# Supplementary Note: Side-Chain Changes in a Two-Helix Interface on a DUF3781 Domain-Containing Protein

The target is a DUF3781 domain-containing protein from Prevotella.

Target sequence: MIIEKLCYTELVYDRINRKLGLHLSPHEIESFVSEIIESTDDAHIQKRGKNYYVTNDAAHVRIRVNSFKYGVITVDII

Starting binder sequence, the first baseline: SVQEERQETFQRAFQLLRAAPPGAEEEARRMKREFLEKNAGALSDRQREVFASQMDFLIAAYRRRAARQ

The predicted pose of the binder on its target:
Amino acid sequence: MIIEKLCYTELVYDRINRKLGLHLSPHEIESFVSEIIESTDDAHIQKRGKNYYVTNDAAHVRIRVNSFKYGVITVDII
Amino acid sequence: SVQEERQETFQRAFQLLRAAPPGAEEEARRMKREFLEKNAGALSDRQREVFASQMDFLIAAYRRRAARQ
Repeated sequence: MIIEKLCYTELVYDRINRKLGLHLSPHEIESFVSEIIESTDDAHIQKRGKNYYVTNDAAHVRIRVNSFKYGVITVDII
Repeated sequence: SVQEERQETFQRAFQLLRAAPPGAEEEARRMKREFLEKNAGALSDRQREVFASQMDFLIAAYRRRAARQ
């Protein structure tokens, strides 16, 4: 599963908080991202170039994950 | 500001639903309702939609976790 392979850099936690307008801890961010991916149908997970784009309309977010190393790149409000 | 209140409300609901004390779902629904009522005149339709949907997502995630127990 993508969730089991996800990795995070220290800088990405700050980026995610800024993009979402939140102040979650690293553990809380990881839990939130995992919940979004787990609840997203495979049809809304698209590989474009080197990245997976996980689009979850219910949460109003899109998560970008590197498809090779599974590094979380960013989260955007949609 | 309204955006600071939105941020605080979402974070508190997130933490509340993760801790899952008795009545957590009802409290999260109250927090959603009160924020939207208090700030009705200061939010665009899209801002209200995004906030409401994100709060509902947290509550649904809580329900899914509870159902797995």

All structures and outcomes described here are a structure prediction model's view of the interface; none was measured in a laboratory.

## Phe10 and its neighbors in helices 1 and 3

The first design combined two changes in the binder, Phe10 to Leu in helix 1 and Leu58 to Val in helix 3. It was a far poorer predicted binder, and the baseline was kept. In the baseline, Phe10 packed against the target's loop residue Leu22 and helix residue Phe32, while Leu58 also rested on target Phe32. Leu10 kept only Leu22, and Val58 had no lasting contact with the target. The likely reason is that two smaller side chains left target Phe32 poorly covered.

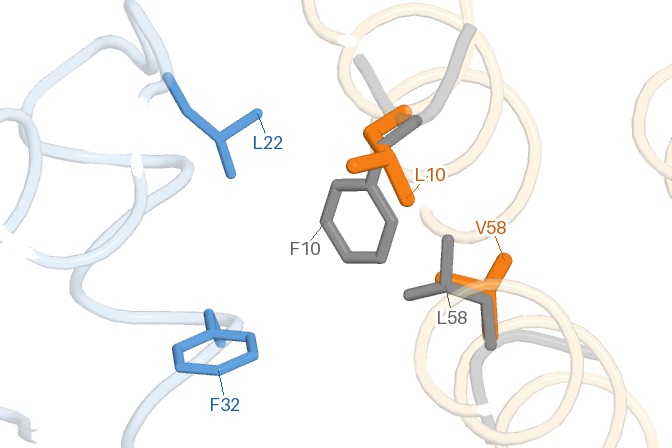
Binder changes Phe10 to Leu and Leu58 to Val beside target residues Leu22 and Phe32, with old side chains in gray, new ones in orange and the target in blue. Each close-up shows one of several predicted models, with close polar atoms joined by dashes; only those that persist from model to model count as bonds in the text.

The next design carried three changes: Phe10 to Asp in helix 1, and Phe57 to Glu and Ala61 to Gly in helix 3. The modelled interface deteriorated greatly, so the baseline stayed. Phe57 had been the broadest nonpolar contact, touching target residues Phe32, Glu35, Ile36, Ala58 and Ala59, and Ala61 had packed on target Glu35. The model gave no reliable placement for the new side chains. Putting acids where aromatic rings had met a largely nonpolar surface, with target Glu35 close by, probably contributed, but the three changes cannot be separated.

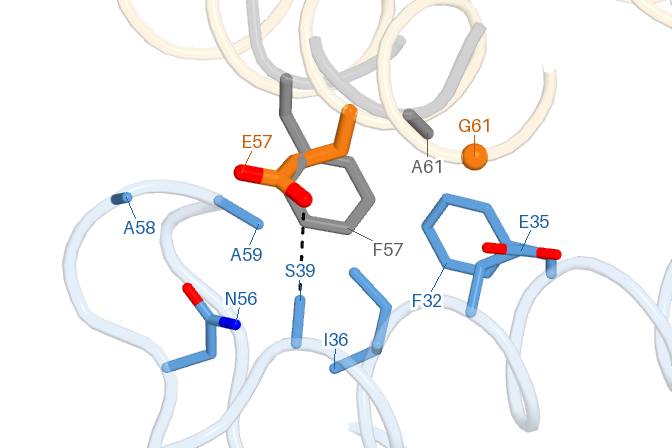
Binder changes Phe57 to Glu and Ala61 to Gly near target residues Phe32, Glu35, Ile36, Ala58 and Ala59.

Phe10 to Leu was then tried alone. This design was inferior by the score, a plain loss, and the baseline did not move. Leu10 again touched target Leu22 but not target Phe32. The unchanged binder residue Leu58 also lost its contact with Phe32, and Phe57 lost target Ala58. Leucine is nonpolar but smaller than phenylalanine and has no ring, which may be why it could not fill the same space.

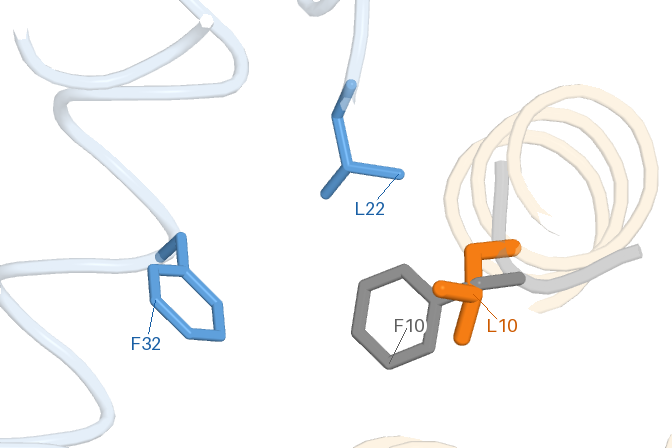
Binder change Phe10 to Leu beside target residues Leu22 and Phe32.

## Phe57 at the center of helix 3

Three changes came together in the next design: Arg18 to Ser in helix 1, and Phe57 to Gln and Arg68 to Tyr in helix 3. Predicted binding was much weaker, and the baseline was retained. Arg18 had hydrogen-bonded to target Ser31, and Arg68 had come only lightly near target Glu38. None of the replacements could be placed with confidence. Polar glutamine in place of Phe57 would be expected to suit target Phe32 and Ile36 less well, though the loss cannot be assigned to it alone.

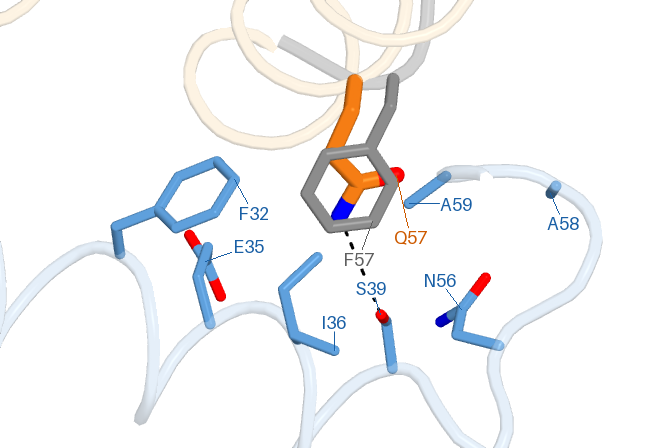
Binder change Phe57 to Gln near target residues Phe32, Glu35, Ile36, Ala58 and Ala59.

The following design paired Gln7 to Val in helix 1 with Phe57 to Leu in helix 3. It scored about level with the baseline, which therefore stayed in place. Val7 packed on target Leu22 and His23 but gave up the hydrogen bond that Gln7 had made to His23. Leu57 kept target Phe32 and Ile36 and lost Glu35, Ala58 and Ala59. Binder Gln54 also lost its contacts with Ala59, while Phe10, Glu49 and Val50 gained contacts with target Leu24, His60 and Ile77 respectively. These gains may have offset the losses.

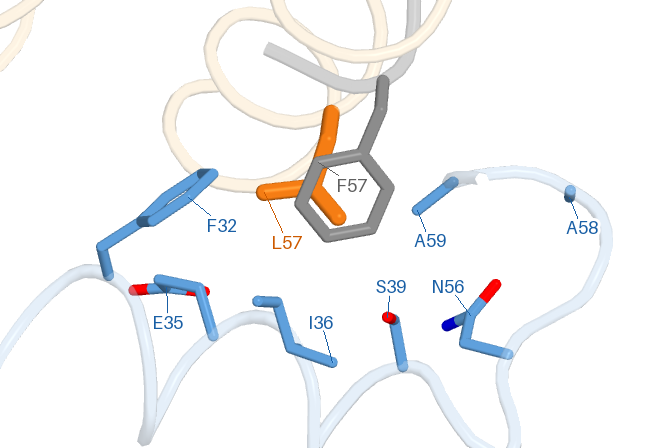
Binder change Phe57 to Leu near target residues Phe32, Glu35, Ile36, Ala58 and Ala59.

Next came Phe57 to Ile, Ala61 to Ile and Arg64 to Phe, all in helix 3. The resulting design was a far poorer predicted binder, and the baseline was unchanged. Arg64 had formed a salt bridge with target Glu35, which an uncharged phenylalanine cannot do. The new side chains had no dependable modelled position, so the share owed to each change is unknown.

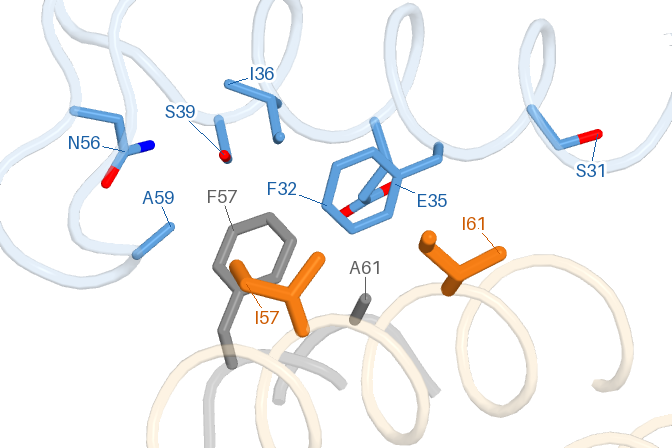
Binder changes Phe57 to Ile and Ala61 to Ile near target residues Phe32, Glu35, Ile36 and Ala59.

## Glu8 at the edge of helix 1

One change, Glu8 to Arg, made up the next design. The modelled interface improved, and this design became the new baseline. Neither Glu8 nor Arg8 held a lasting contact with the target. Elsewhere, binder Gln7 lost its hydrogen bond to target His23, and Phe57 lost its packing on target Ala58. The contacts do not explain the gain.

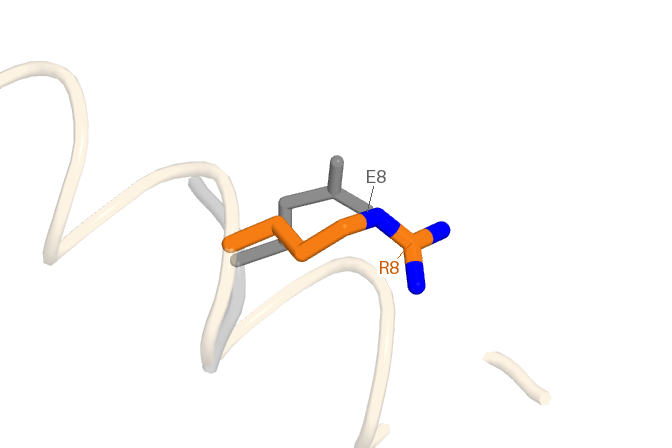
Binder change Glu8 to Arg, with no target residue close enough to be drawn.

## Phe14, Phe57 and Ser53

Two changes followed on the new baseline: Phe14 to Glu in helix 1 and Phe57 to Met in helix 3. Affinity was expected to fall sharply, and the design was not carried forward. Phe14 had packed on target Leu24, Glu28 and Phe32, and Phe57 on Phe32, Glu35, Ile36 and Ala59. Neither replacement was placed reliably. A negative charge at position 14 would sit near target Glu28, a probable source of repulsion, but the part played by Met57 remains open.

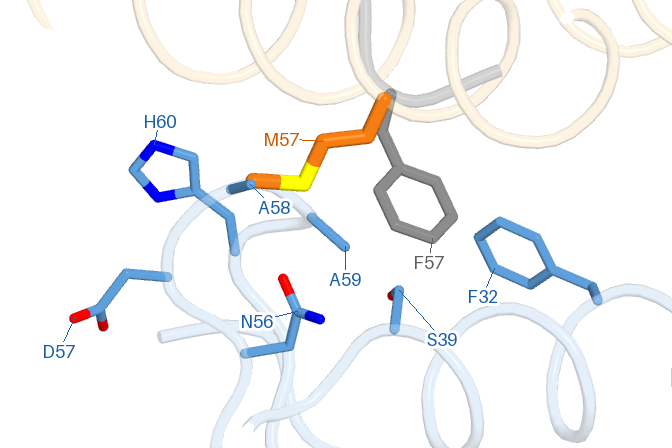
Binder change Phe57 to Met, laid onto the earlier design's pose, near target residues Phe32, Ala58, Ala59 and His60.

Another design joined Ser53 to Thr with Phe57 to Pro, both in helix 3. By the score it was greatly inferior, leaving the baseline as it was. Ser53 had made only light contact with target Ala58 and His60, whereas Phe57 was central to the packing. The model had no confident position for either new residue. Proline commonly disrupts helices, so it may have disturbed helix 3 as well as removing the aromatic ring.

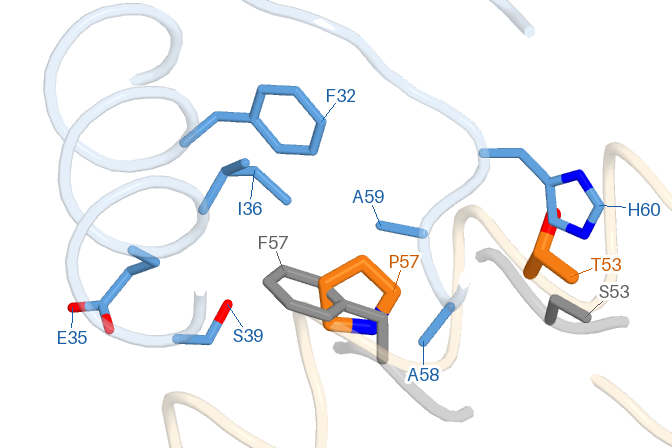
Binder changes Phe57 to Pro and Ser53 to Thr near target residues Phe32, Glu35, Ile36, Ala58, Ala59 and His60.

## Polar contacts from positions 7, 11 and 54

Gln7 to Tyr in helix 1 and Gln54 to Arg in helix 3 were introduced together. This design was a better predicted binder and became the baseline. Gln7 had hydrogen-bonded to the backbone of target Gly21 and packed on it; Tyr7 sat only loosely near target Leu20, Gly21, Leu22 and Ile77. Arg54 kept the hydrogen bond to the backbone of target Ala59 and packed on His60 as well as Ala59. The longer arginine may have helped through this wider reach, although the pair was not separated. Not every contact improved: binder Arg6 and Arg46 lost hydrogen bonds to the backbones of target Gly21 and Ile78.

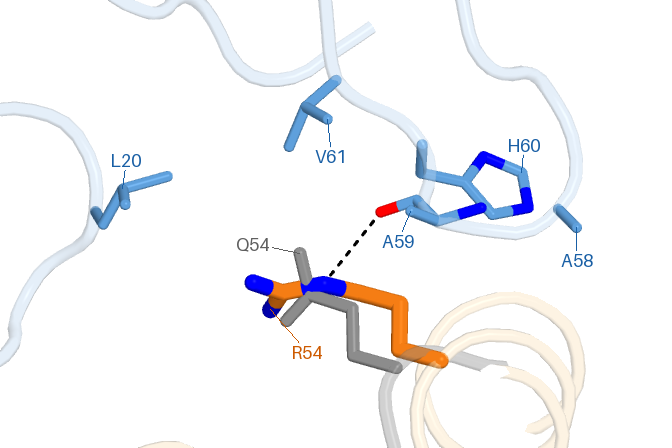
Binder change Gln54 to Arg near target residues Leu20, Ala58, Ala59, His60 and Val61.

The next design returned Tyr7 to Gln and added Gln11 to Arg, both in helix 1, with Ala66 to Lys in helix 3. Predicted binding was stronger again, and the baseline moved to this design. Gln7 regained its hydrogen bond to the backbone of target Gly21 and packed on Gly21, Leu22 and His23. Arg11 kept Gln11's hydrogen bond to the backbone of His23 and added a salt bridge with target Glu28, a natural match of opposite charges. Lys66 had no lasting contact. The hydrogen bonds of Arg6 and Arg46 also returned, so the gain belongs to the set rather than to any one change.

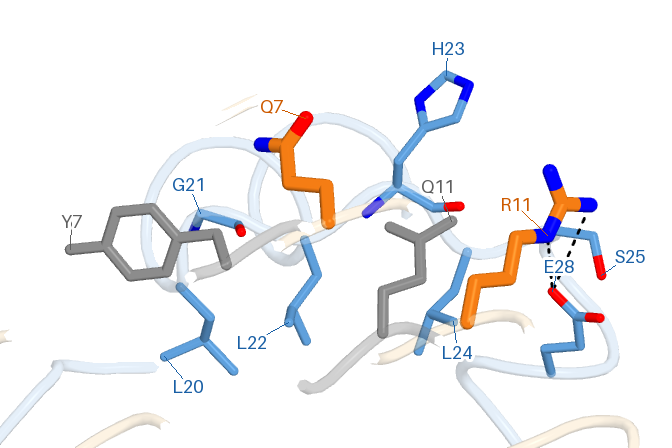
Binder changes Gln11 to Arg and Tyr7 to Gln near target residues Gly21, Leu22, His23, Leu24 and Glu28.

## The packing face of helix 3

Three changes in helix 3 were tested together: Glu49 to Phe, Phe57 to Tyr and Leu58 to Ile. The design was a poorer predicted binder, and the baseline held. Yet Phe49 still packed on target His60, Ile58 still packed on target Phe32, and Tyr57 kept all of Phe57's packing while adding hydrogen bonds to the backbones of target Glu35 and Ile36 and to Ser39. Binder Ser53 lost a hydrogen bond to the backbone of target Ala58, and Arg68 lost its salt bridge with target Glu38. On balance, the contacts do not clearly account for the result.

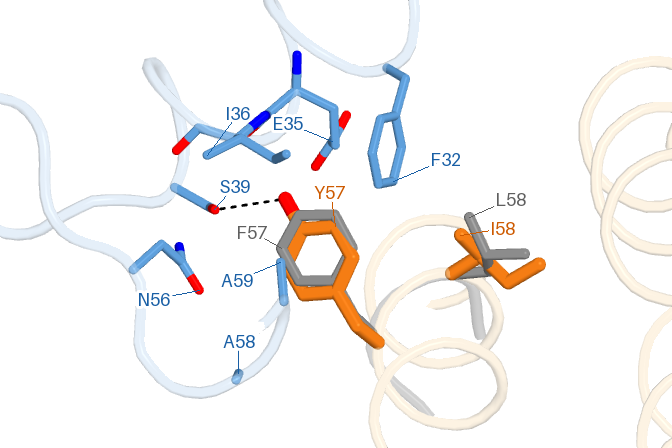
Binder changes Phe57 to Tyr and Leu58 to Ile near target residues Phe32, Glu35, Ile36, Ser39, Ala58 and Ala59.

## Arg6, Phe14 and Arg54

Arg6 to Asn and Phe14 to Ser, both in helix 1, formed the next design. Its modelled interface deteriorated severely, and the baseline remained. Arg6 had hydrogen-bonded to the backbone of target Gly21, and Phe14 had packed on target Glu28 and Phe32; neither replacement kept a lasting contact. Binder Arg54 also lost its contacts with target Ala59 and His60. Small, polar serine probably could not replace the nonpolar bulk of Phe14, but the loss of Arg6 is mixed into the same result.

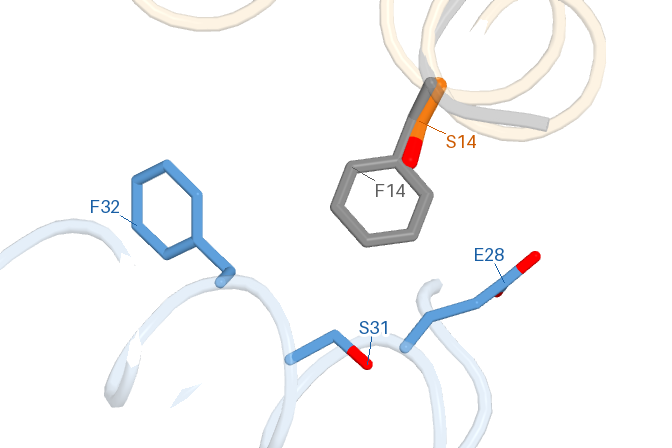
Binder change Phe14 to Ser near target residues Glu28, Ser31 and Phe32.

Arg54 to His was examined by itself. The change was expected to reduce affinity, a plain loss, and the baseline was kept. Arg54 had hydrogen-bonded to the backbones of target Leu20, Ala59 and His60 and packed on Ala59. His54 retained only the hydrogen bond to the backbone of Ala59. Its shorter side chain probably could not span the same group of residues, and new contacts from binder Phe10, Glu49 and Val50 did not make up the difference.

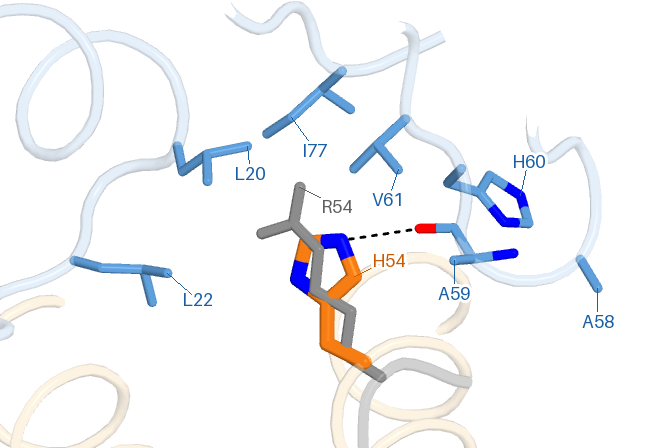
Binder change Arg54 to His near target residues Leu20, Ala58, Ala59, His60 and Ile77.

## Charged and nonpolar positions across both helices

Arg11 to Thr in helix 1 was combined with Ala61 to Arg in helix 3. The design was a far poorer predicted binder and did not replace the baseline. Thr11 made only weak contact with target His23 and Leu24, without the former hydrogen bond to the backbone of His23 or the salt bridge with Glu28. Arg61 did form a salt bridge with target Glu35. Losing the charge at position 11 is a plausible cause, but the design does not show whether Arg61 helped or hurt overall.

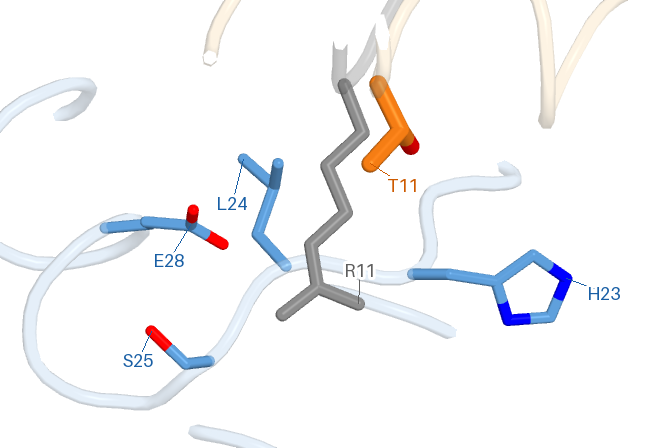
Binder change Arg11 to Thr near target residues His23, Leu24, Ser25 and Glu28.

Phe14 to Val was made alone in helix 1. The predicted outcome was essentially unchanged, and the baseline stayed. Val14 kept its packing on target Glu28 but lost Phe32, while binder Phe10 gained target Leu24. A smaller nonpolar side chain therefore appeared tolerable here, perhaps because nearby packing adjusted.

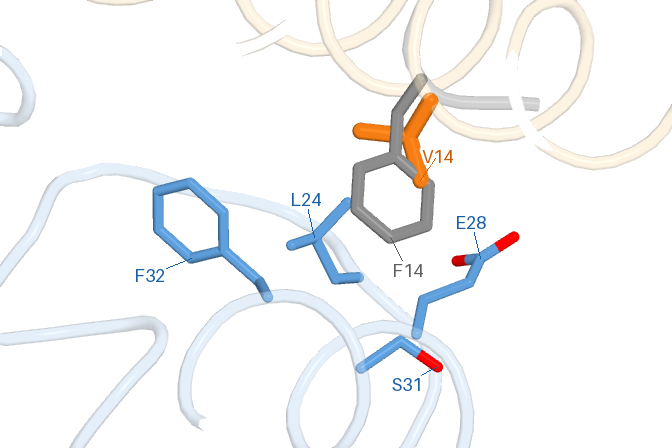
Binder change Phe14 to Val near target residues Leu24, Glu28, Ser31 and Phe32.

Arg54 to Leu and Ala61 to Arg, both in helix 3, were then combined. Predicted binding was far weaker, and the baseline was retained. Leu54 lay only loosely near target Phe32, Ala59 and Val61, with none of Arg54's hydrogen bonds, which a leucine side chain cannot form. Arg61 packed on target Glu35 but made no salt bridge this time. The loss of polar contacts at position 54 is a likely contributor, with the effect of Arg61 unresolved.

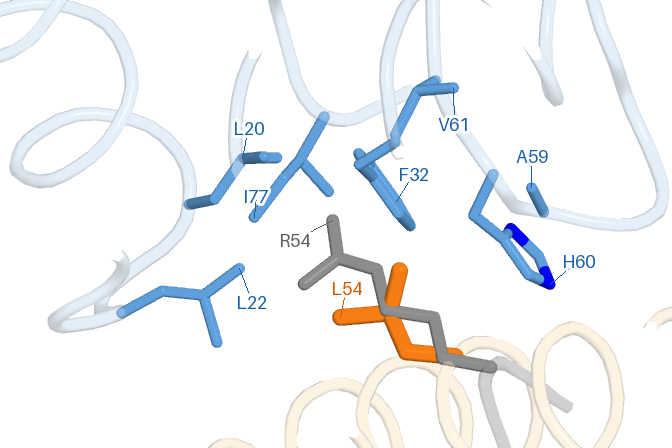
Binder change Arg54 to Leu near target residues Leu20, Phe32, Ala59, His60 and Val61.

## The best design and what the target favors

The overall best design was the baseline set when Gln7 was restored and Arg11 and Lys66 were added. It differed from the start by Glu8 to Arg, Gln11 to Arg, Gln54 to Arg and Ala66 to Lys, and was a far better predicted binder than the starting design.

Best binder sequence: SVQEERQRTFRRAFQLLRAAPPGAEEEARRMKREFLEKNAGALSDRQREVFASRMDFLIAAYRRRKARQ

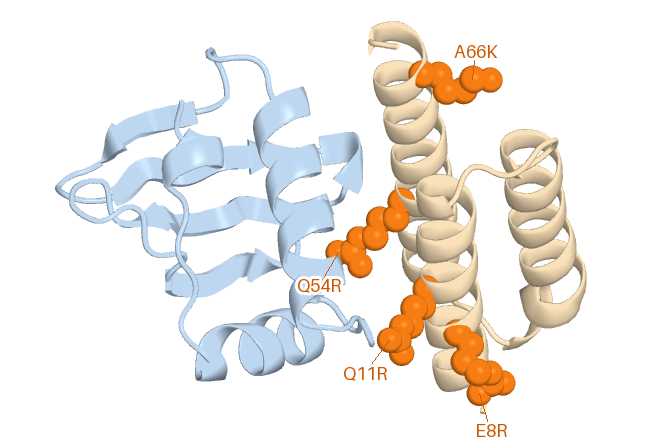
The whole complex of the best design, with the target in pale blue, the binder in pale orange and the side chains that differ from the start as orange spheres.

The predictions favored a nonpolar core around target Phe32, flanked by polar and positively charged side chains. Phe10 suited this core: leucine alone was worse. At position 57, phenylalanine was the safest choice. Leucine held level alongside Gln7 to Val, while every other replacement fell in a losing combination, so their separate costs remain uncertain. Position 14 accepted valine in place of phenylalanine, but serine and glutamate appeared only in designs that lost heavily. Leu58 also served the core, though its replacements were never tested alone.

Around that core, arginine at position 54 was favored for its hydrogen bonds to the target's backbone; histidine alone was worse. Arginine at position 11 matched target Glu28, and Gln7 and Arg6 reached the backbone of target Gly21, although the evidence for these three came from combined changes. In helix 3, Arg64 and Arg65 faced target Glu35, and Arg68 faced target Glu38, making positive charge a sensible choice there. Ala61 is best left alone until its replacements are tested singly, since glycine, isoleucine and arginine all occurred in designs with large losses.

The predictions therefore advise against shrinking Phe10 or shortening Arg54, and urge caution with acids or polar groups in the nonpolar core and with proline within helix 3. Arg8 is a reminder that a change can improve the prediction without any visible contact to explain it.